# Tuning a nanobody against choline-binding protein Cbp5

The target is Cbp5, a choline-binding protein from Streptococcus, and the sequence used here may represent a single domain. The site is a surface of short strands and loops that mixes aromatic rings with charged and small polar side chains.

Target sequence: MASNCSGAMKASTWVYDKGEWYYVSSSGAMLANDWVKDNGKWYYLASSGKMLRNTYTPDGYYVGKSGAWQ

Starting nanobody: QVQLAESGGGLVQPGGSLRLSCSASGGDFSRYAMGWYRQAPGKQRELVASIGSSRVPNTNYADSVKGRFTISRDNVEKRVYLEMNNLKPEDTAVYYCNADRPRYNYWGQGTQVTVSS

The predicted pose of the binder on its target:
Amino acid sequence: MASNCSGAMKASTWVYDKGEWYYVSSSGAMLANDWVKDNGKWYYLASSGKMLRNTYTPDGYYVGKSGAWQ
Amino acid sequence: QVQLAESGGGLVQPGGSLRLSCSASGGDFSRYAMGWYRQAPGKQRELVASIGSSRVPNTNYADSVKGRFTISRDNVEKRVYLEMNNLKPEDTAVYYCNADRPRYNYWGQGTQVTVSS
Repeated sequence: MASNCSGAMKASTWVYDKGEWYYVSSSGAMLANDWVKDNGKWYYLASSGKMLRNTYTPDGYYVGKSGAWQ
Repeated sequence: QVQLAESGGGLVQPGGSLRLSCSASGGDFSRYAMGWYRQAPGKQRELVASIGSSRVPNTNYADSVKGRFTISRDNVEKRVYLEMNNLKPEDTAVYYCNADRPRYNYWGQGTQVTVSS
């Protein structure tokens, strides 16, 4: 069985839980209060770890329906 | 501010290998996604390979280079590398290092790679 993580021991991944998206780093830590670039697009994880969407981030950038920064 | 300097370009025969290096100074290197782009004469600049920030170092490759090129980053030395194997004439271009984060995007001056017999 092949891993989905080519070139790395453990891939960073999105986690869906109770209607919200979260991002877990390669270390297993949940990303919070920071941006992640995934497949060419930037997403923001709030202090709770929740991916923001259809709103402005605390630093004033709009993220759309998908969560991607425009 | 982030300043980027590429090195390692040159002339190589088809099937050969090169390793590009990009050194970064200034700013918080660990927070930037890094990438290599290339531009051949008369063509638009295109993504070759990218690697995410230090905490999320996910990689992505253009289809034309998958299996031949490898991007990596050294967060201690603040460097990004592109290992290029099995080079083809179609890989001839100026290669640019890029540092990217929302609101902040920086480019190096470029390094020429020429694949010719």

On the target, Trp35, Trp42, Tyr61 and Trp69 form what we will call the aromatic cluster. Target Asp34 and Lys37 offer opposite charges, while Tyr23, Leu31 and Val36 form a largely hydrophobic patch. The nanobody approaches with its three binding loops, CDR1, CDR2 and CDR3. Numbering is sequential along each chain and follows no antibody scheme.

Every structure here is predicted, and every binding outcome is inferred from those models without any measurement. Each round changes the parent, meaning the best design so far. Changes come in groups, so a result can seldom be traced to one residue.

## Round 1: Gly52→Gln + Pro102→Leu

Gly52 in CDR2 has no stable contact with the target. Pro102 in CDR3 rests against target Trp35, Trp42 and Trp69.

Here is the call for this pair: predicted binding is roughly flat, and the parent stays. Leu102 extends to target Tyr61, and Gln52 hydrogen-bonds to the backbone of target Lys37. However, binder Asn58 gives up its own bond to that backbone and Val56 leaves target Val36, so gains and losses may cancel.

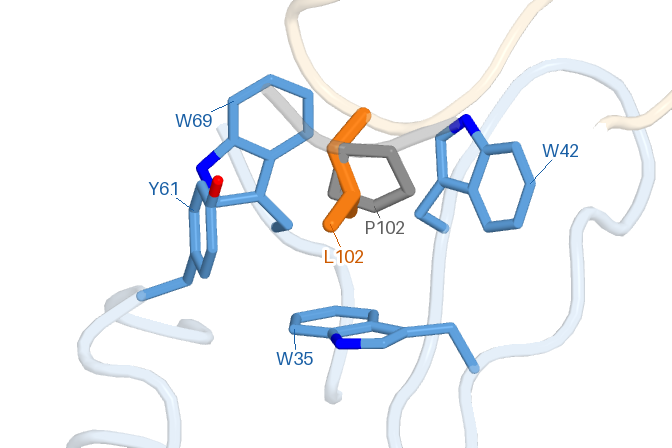
Pro102→Leu, with the old side chain in gray, the new one in orange, and target Trp35, Trp42, Tyr61 and Trp69 in blue. The close-ups each come from a single predicted structure, whose polar contacts are dashed; the discussion ignores those that don't recur across predictions.

## Round 2: Ala33→Leu + Pro102→Leu + Arg103→Glu

Ala33 in CDR1 touches target Lys37 and Trp42. In CDR3, Pro102 meets the cluster's tryptophans and Arg103 lies against target Tyr61.

With these changes, the binder is predicted to rank above the parent, and all three carry forward. Leu33 stays against target Lys37, Leu102 spans the cluster, and Glu103 hydrogen-bonds to target Tyr61 while reaching Trp69. Leu102 brings no net gain in round 1, which suggests that its new companions contribute.

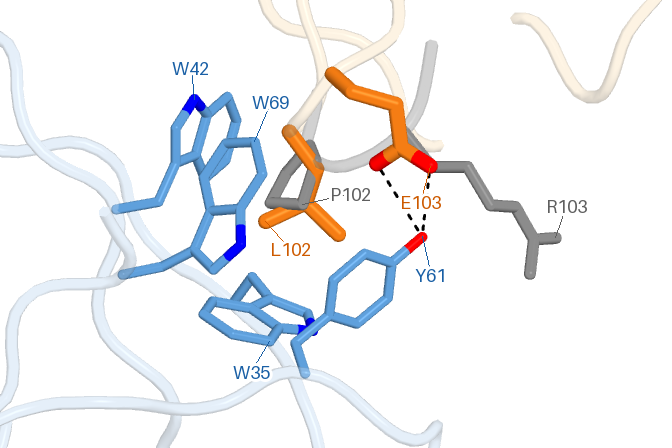
Pro102→Leu + Arg103→Glu beside target Trp35, Trp42, Tyr61 and Trp69.

## Round 3: Asn58→Tyr + Leu102→Phe + Glu103→Tyr

Asn58 in CDR2 hydrogen-bonds to target Ser12, Tyr23 and Ser26. Leu102 sits in the cluster, and Glu103 bonds to target Tyr61.

Put simply, these changes are predicted to make the binder stick far less tightly, so they are dropped. The model cannot place the variant reliably, leaving its contacts unknown. Three added rings may be more bulk than this surface accommodates.

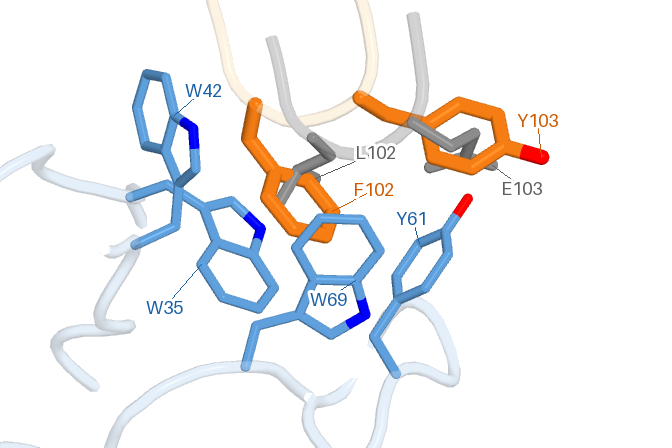
Leu102→Phe + Glu103→Tyr with target Trp35, Trp42, Tyr61 and Trp69.

## Round 4: Val56→Ala + Arg101→Leu + Leu102→Tyr

Val56 in CDR2 leans on target Tyr23 and Leu31. Arg101 in CDR3 forms a salt bridge with target Asp34 and touches Trp42, while Leu102 occupies the cluster.

With this set, the modelled association seems to deteriorate sharply, and the parent stands. No trustworthy arrangement emerges. Alanine offers less hydrophobic surface, and leucine at 101 cannot form a salt bridge, both plausible costs.

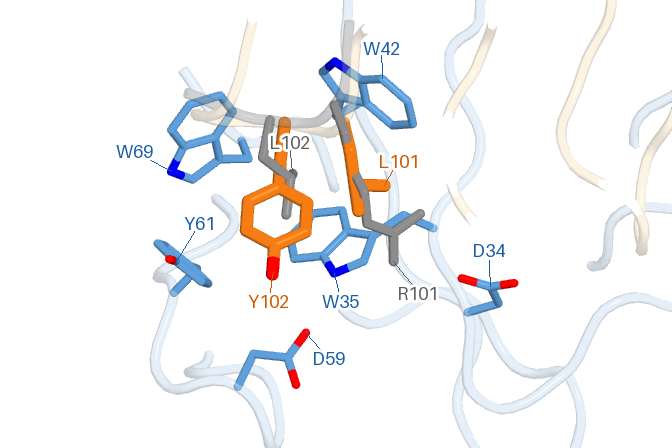
Arg101→Leu + Leu102→Tyr near target Asp34, Asp59 and the aromatic cluster.

## Round 5: Asp100→Tyr + Leu102→Trp

Asp100 in CDR3 pairs with the positive charge of target Lys37, and Leu102 contacts the whole cluster.

The call here is that predicted binding is far down, and neither change is kept. The variant's position on the target is uncertain. Tyrosine removes the charge facing target Lys37, and tryptophan may be too large to fit among the target's rings.

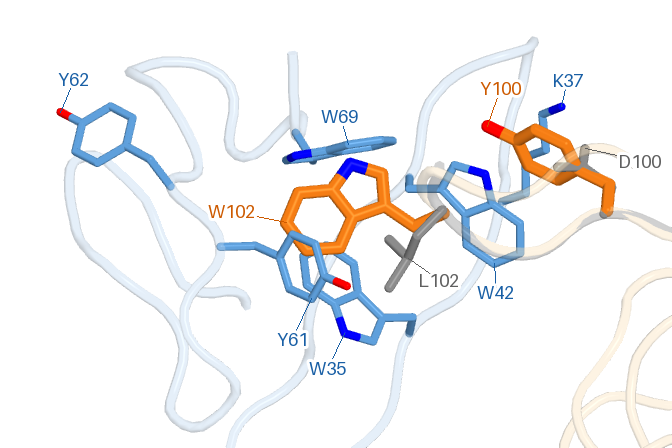
Asp100→Tyr + Leu102→Trp, laid onto the parent's pose, with target Lys37, Tyr62 and the aromatic cluster.

## Round 6: Arg31→Lys + Arg101→Lys + Leu102→Phe

Arg31 in CDR1 and Arg101 both form salt bridges with target Asp34. Leu102 lies among the cluster's rings.

With these changes, the binder likely ranks below the parent in predicted binding, and the parent remains. Phe102 still meets the cluster, but the pose shifts, neither lysine bridges to target Asp34, and binder Arg55 loses its bridge too. Arginine's broad guanidinium group may offer geometry that lysine lacks, or the phenyl ring may displace the binder.

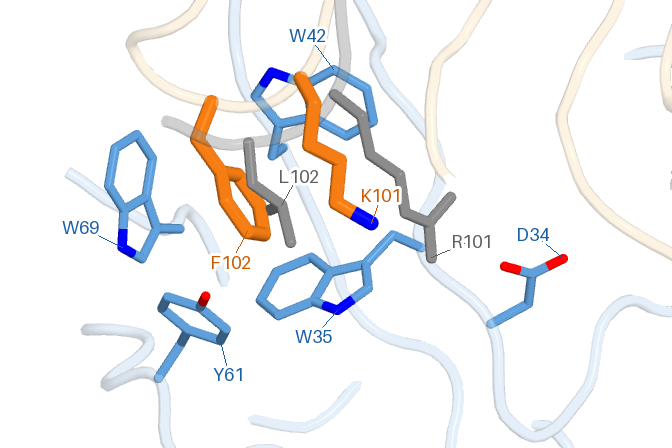
Arg101→Lys + Leu102→Phe with target Asp34 and the aromatic cluster.

## Round 7: Arg31→His + Leu33→Trp + Leu102→Lys

Arg31 pairs with target Asp34, Leu33 rests on target Lys37, and Leu102 contacts the cluster.

In short, the binder is expected to stick less tightly, so this set is discarded. Trp33 spreads across target Val36, Lys37 and Trp42, and Lys102 keeps the cluster contacts. Yet His31 has no lasting partner and binder Arg101 releases target Asp34, so the extra packing probably fails to repay the lost salt bridges.

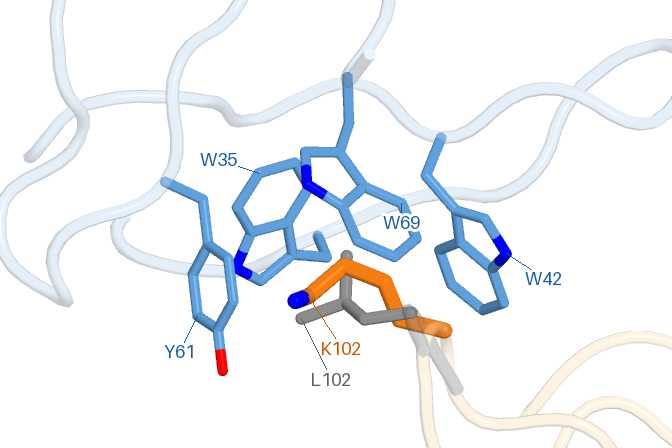
Leu102→Lys among target Trp35, Trp42, Tyr61 and Trp69.

## Round 8: Asp100→Asn + Tyr104→Leu

Asp100 forms a salt bridge with target Lys37, whereas Tyr104 in CDR3 only grazes target Tyr61.

With this pair, the computed association seems to deteriorate greatly, and the parent is retained. There is no dependable pose to inspect. Asparagine keeps aspartate's size but removes its charge, making the salt bridge a natural suspect, although Tyr104 could also support the loop's shape.

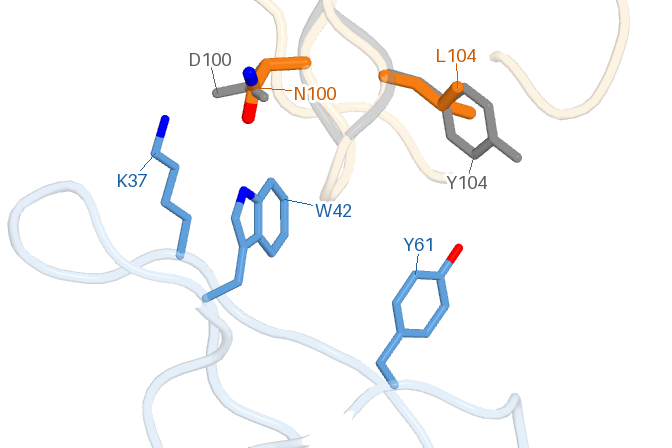
Asp100→Asn + Tyr104→Leu, laid onto the parent's pose, with target Lys37, Trp42 and Tyr61.

## Round 9: Leu33→Phe + Glu103→Pro

Leu33 touches target Lys37. Glu103 hydrogen-bonds to target Tyr61 and lies against Trp69.

The call for these changes is that predicted binding is steeply down, so both are left behind. The model finds no convincing placement. Proline cannot reproduce glutamate's side-chain contacts and restricts the backbone, which may distort CDR3, while phenylalanine may crowd target Lys37.

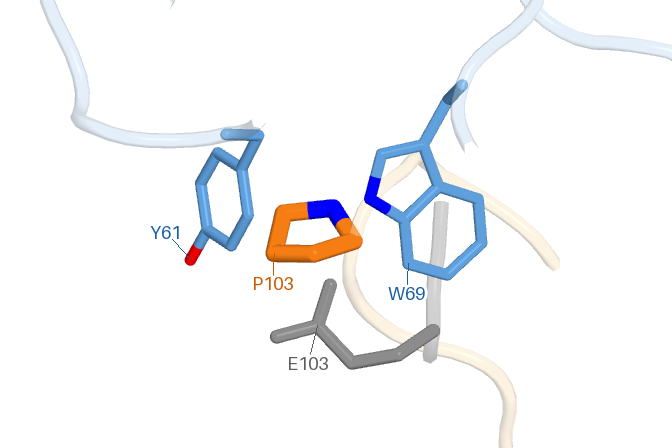
Glu103→Pro beside target Tyr61 and Trp69.

## Round 10: Asp100→Glu + Leu102→Val

Asp100 engages only target Lys37, while Leu102 reaches across the cluster.

With this pair, the binder likely ranks above the parent in predicted binding, and it becomes the new parent. Glu100 keeps the salt bridge, nestles against target Lys37 and Trp42, and hydrogen-bonds to the latter. Val102 loses target Trp42, and Glu103 loses its bond to target Tyr61. Glutamate's extra methylene plausibly supplies useful reach, though its effect is not isolated.

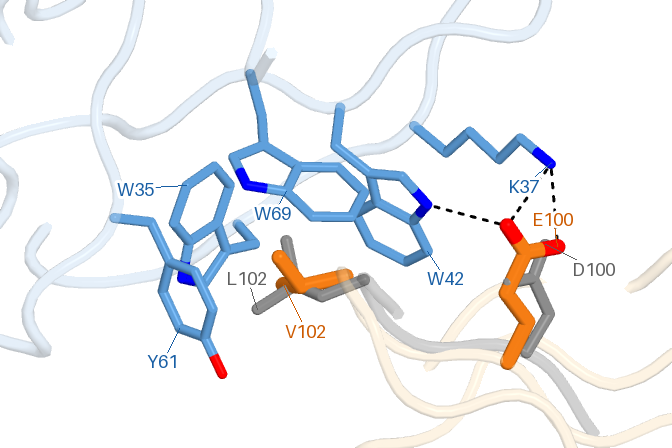
Asp100→Glu + Leu102→Val with target Lys37 and the aromatic cluster.

## Round 11: Arg55→Ser + Thr59→Met + Val102→Phe

Arg55 in CDR2 touches target Leu31, bonds to the Ala32 backbone and bridges to Asp34. Binder Thr59, in the same loop, has no regular partner. Val102 meets target Trp35, Tyr61 and Trp69.

Put simply, these changes loosen the binder's predicted grip, and the parent stays. Met59 makes a backbone hydrogen bond with target Ser26 and Phe102 reaches target Trp42, but Ser55 disengages. The pose shifts, and binder Ser53 and Ser54 meet target Asp34 as Arg101 leaves it. These neutral contacts may be poor substitutes for salt bridges.

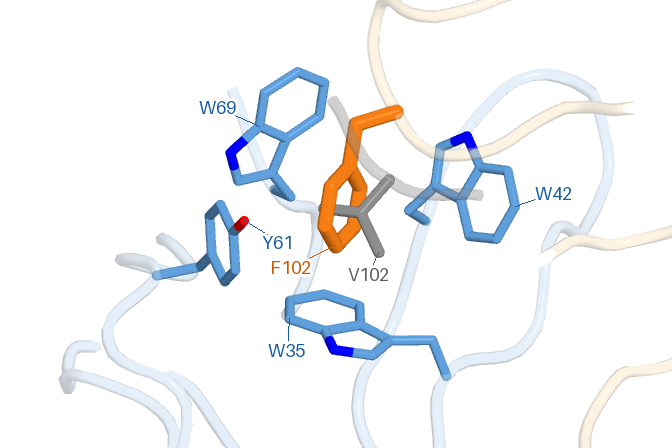
Val102→Phe among target Trp35, Trp42, Tyr61 and Trp69.

## Round 12: Val56→Ile + Glu100→Asp

Val56 sits on the patch of target Tyr23, Leu31 and Val36. Glu100 engages target Lys37 and Trp42.

With these changes, the modelled association appears to weaken severely, so neither is adopted. Ile56 leaves the patch and merely brushes target Ser25 and Ser27. Asp100 keeps the salt bridge but loses the hydrogen bond to target Trp42. Since earlier parents carry Asp100, a poor fit of isoleucine probably adds to the loss.

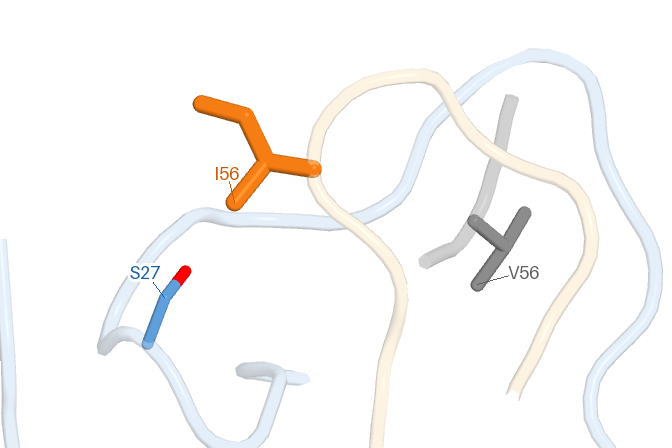
Val56→Ile near target Ser27, with the parent laid onto the new pose.

## Round 13: Val56→Leu + Val102→Lys

Val56 occupies the hydrophobic patch, and Val102 touches target Trp35, Tyr61 and Trp69.

Here the call is that predicted binding is far down, and the parent holds. Leu56 retains the patch, while Lys102 spans the cluster and forms a salt bridge with target Asp59. Binder Asn58 loses its bond to target Tyr23, but the contacts do not explain so large a drop. Partly burying lysine's charge is one possible hidden cost.

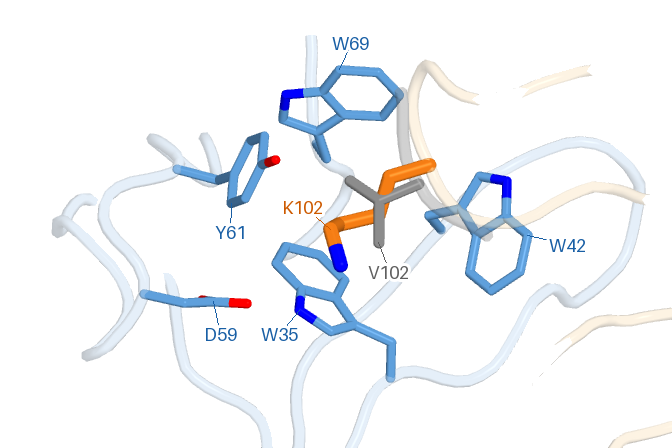
Val102→Lys with target Asp59 and the aromatic cluster.

## Round 14: Leu33→Glu + Val102→Leu

Leu33 lies against target Lys37 and Trp42. Val102 contacts the cluster apart from target Trp42.

With this pair, the binder is predicted to rank far below the parent and is set aside. Glu33 trades its packing for a salt bridge with target Lys37, and Leu102 covers the cluster. Because an earlier parent tolerates Leu102, Glu33 is the likelier cause. This position may need a nonpolar surface against the lysine's hydrocarbon stem.

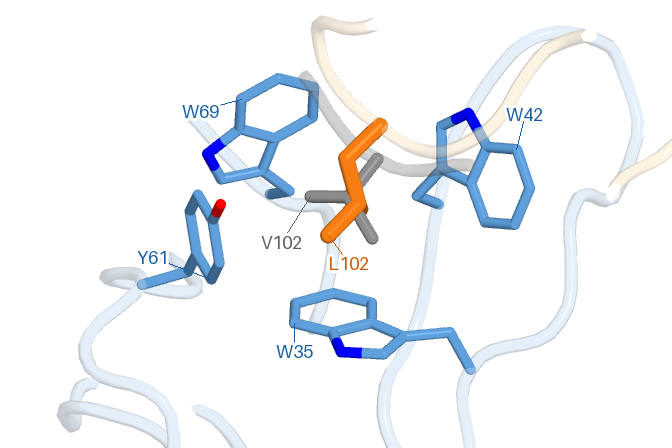
Val102→Leu beside target Trp35, Trp42, Tyr61 and Trp69.

## Round 15: Asn58→Asp + Glu100→Asp + Glu103→Ile

Asn58 hydrogen-bonds to target Ser12 and Tyr23. Glu100 holds target Lys37 and Trp42, and Glu103 rests against target Tyr61 and Trp69.

In plain terms, the binder is expected to stick less tightly, and the parent is unchanged. Asp58 adds contacts with target Ser25 and Ser26, and Ile103 keeps its aromatic neighbors, but Asp100 lacks the hydrogen bond to target Trp42. That loss, or the cost of stripping water from Asp58, may outweigh the gains.

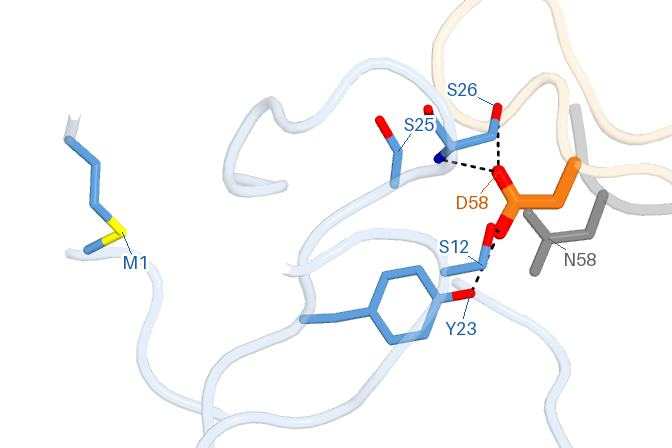
Asn58→Asp with target Ser12, Tyr23, Ser25 and Ser26.

## Round 16: Gly52→Gln + Ser53→Asn + Val102→Leu

Neither Gly52 nor Ser53 in CDR2 touches the target consistently. Val102 meets target Trp35, Tyr61 and Trp69.

With these changes, the predicted association seems to improve, and all three carry forward. Gln52 touches target Val36 and bonds to the Lys37 backbone, while Asn53 bonds to the backbone of target Trp35. Leu102 regains target Trp42 and Glu103 its bond to target Tyr61, although Arg55 loses its salt bridge. Gln52 and Leu102 together are neutral in round 1, so Asn53 or the intervening changes may tip the balance.

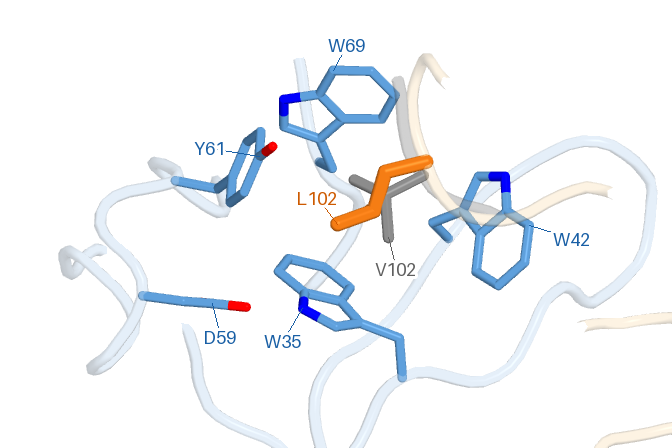
Val102→Leu with target Asp59 and the aromatic cluster.

## Round 17: Leu33→Asn + Leu102→Ile

Leu33 rests on target Lys37, and Leu102 contacts the entire cluster.

The call for this pair is that predicted binding is sharply down, and the parent stays. Asn33 only skims target Lys37 and Trp42, Ile102 misses target Trp42, and Gln52 leaves target Val36. Arg55 recovers its salt bridge, apparently without compensating. Since Val102 also misses that tryptophan in an improved design, lost packing at binder position 33 seems the stronger explanation.

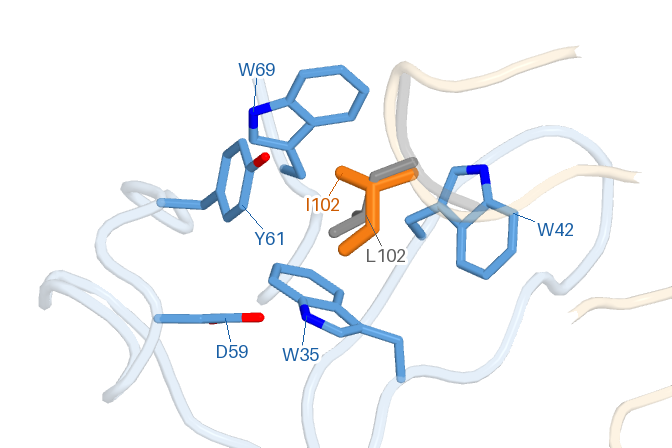
Leu102→Ile with target Asp59 and the aromatic cluster.

## The resulting design

The best design comes from round 16: QVQLAESGGGLVQPGGSLRLSCSASGGDFSRYLMGWYRQAPGKQRELVASIQNSRVPNTNYADSVKGRFTISRDNVEKRVYLEMNNLKPEDTAVYYCNAERLEYNYWGQGTQVTVSS

Relative to the start, it carries Ala33→Leu + Gly52→Gln + Ser53→Asn + Asp100→Glu + Pro102→Leu + Arg103→Glu. Its predicted binding is far better, with moderate confidence in the modelled interface.

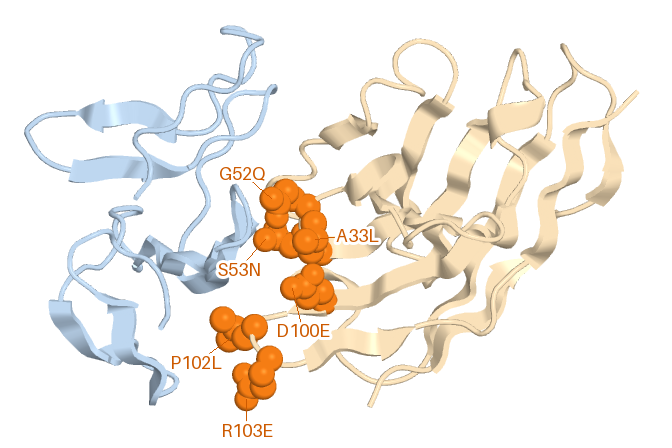
The final complex, with the target in pale blue, the binder in pale orange, and side chains that differ from the start as orange spheres.

## What this target wants from a binder

The predictions favor a medium-sized aliphatic side chain at binder position 102, leucine or valine, against the aromatic cluster. Acidic residues flank it: Glu100 pairs with target Lys37 and reaches Trp42, while Glu103 meets target Tyr61 and Trp69.

Elsewhere, they favor Leu33 against target Lys37, the compact Val56 on the hydrophobic patch, and arginines at 31, 55 and 101 around target Asp34 and its neighbors. The amides Gln52, Asn53 and Asn58 supply hydrogen bonds to the target's backbone.

Designs fare worse in the predictions when they carry aromatics or lysine at 102, polar or aromatic residues at 33, an uncharged residue at 100, or replacements for Val56 or those arginines. Each warning rests on grouped changes and remains an inference. Added contacts alone are a poor guide, and the predictions favor gaining them while preserving close nonpolar packing and charged partners for target Asp34 and Lys37.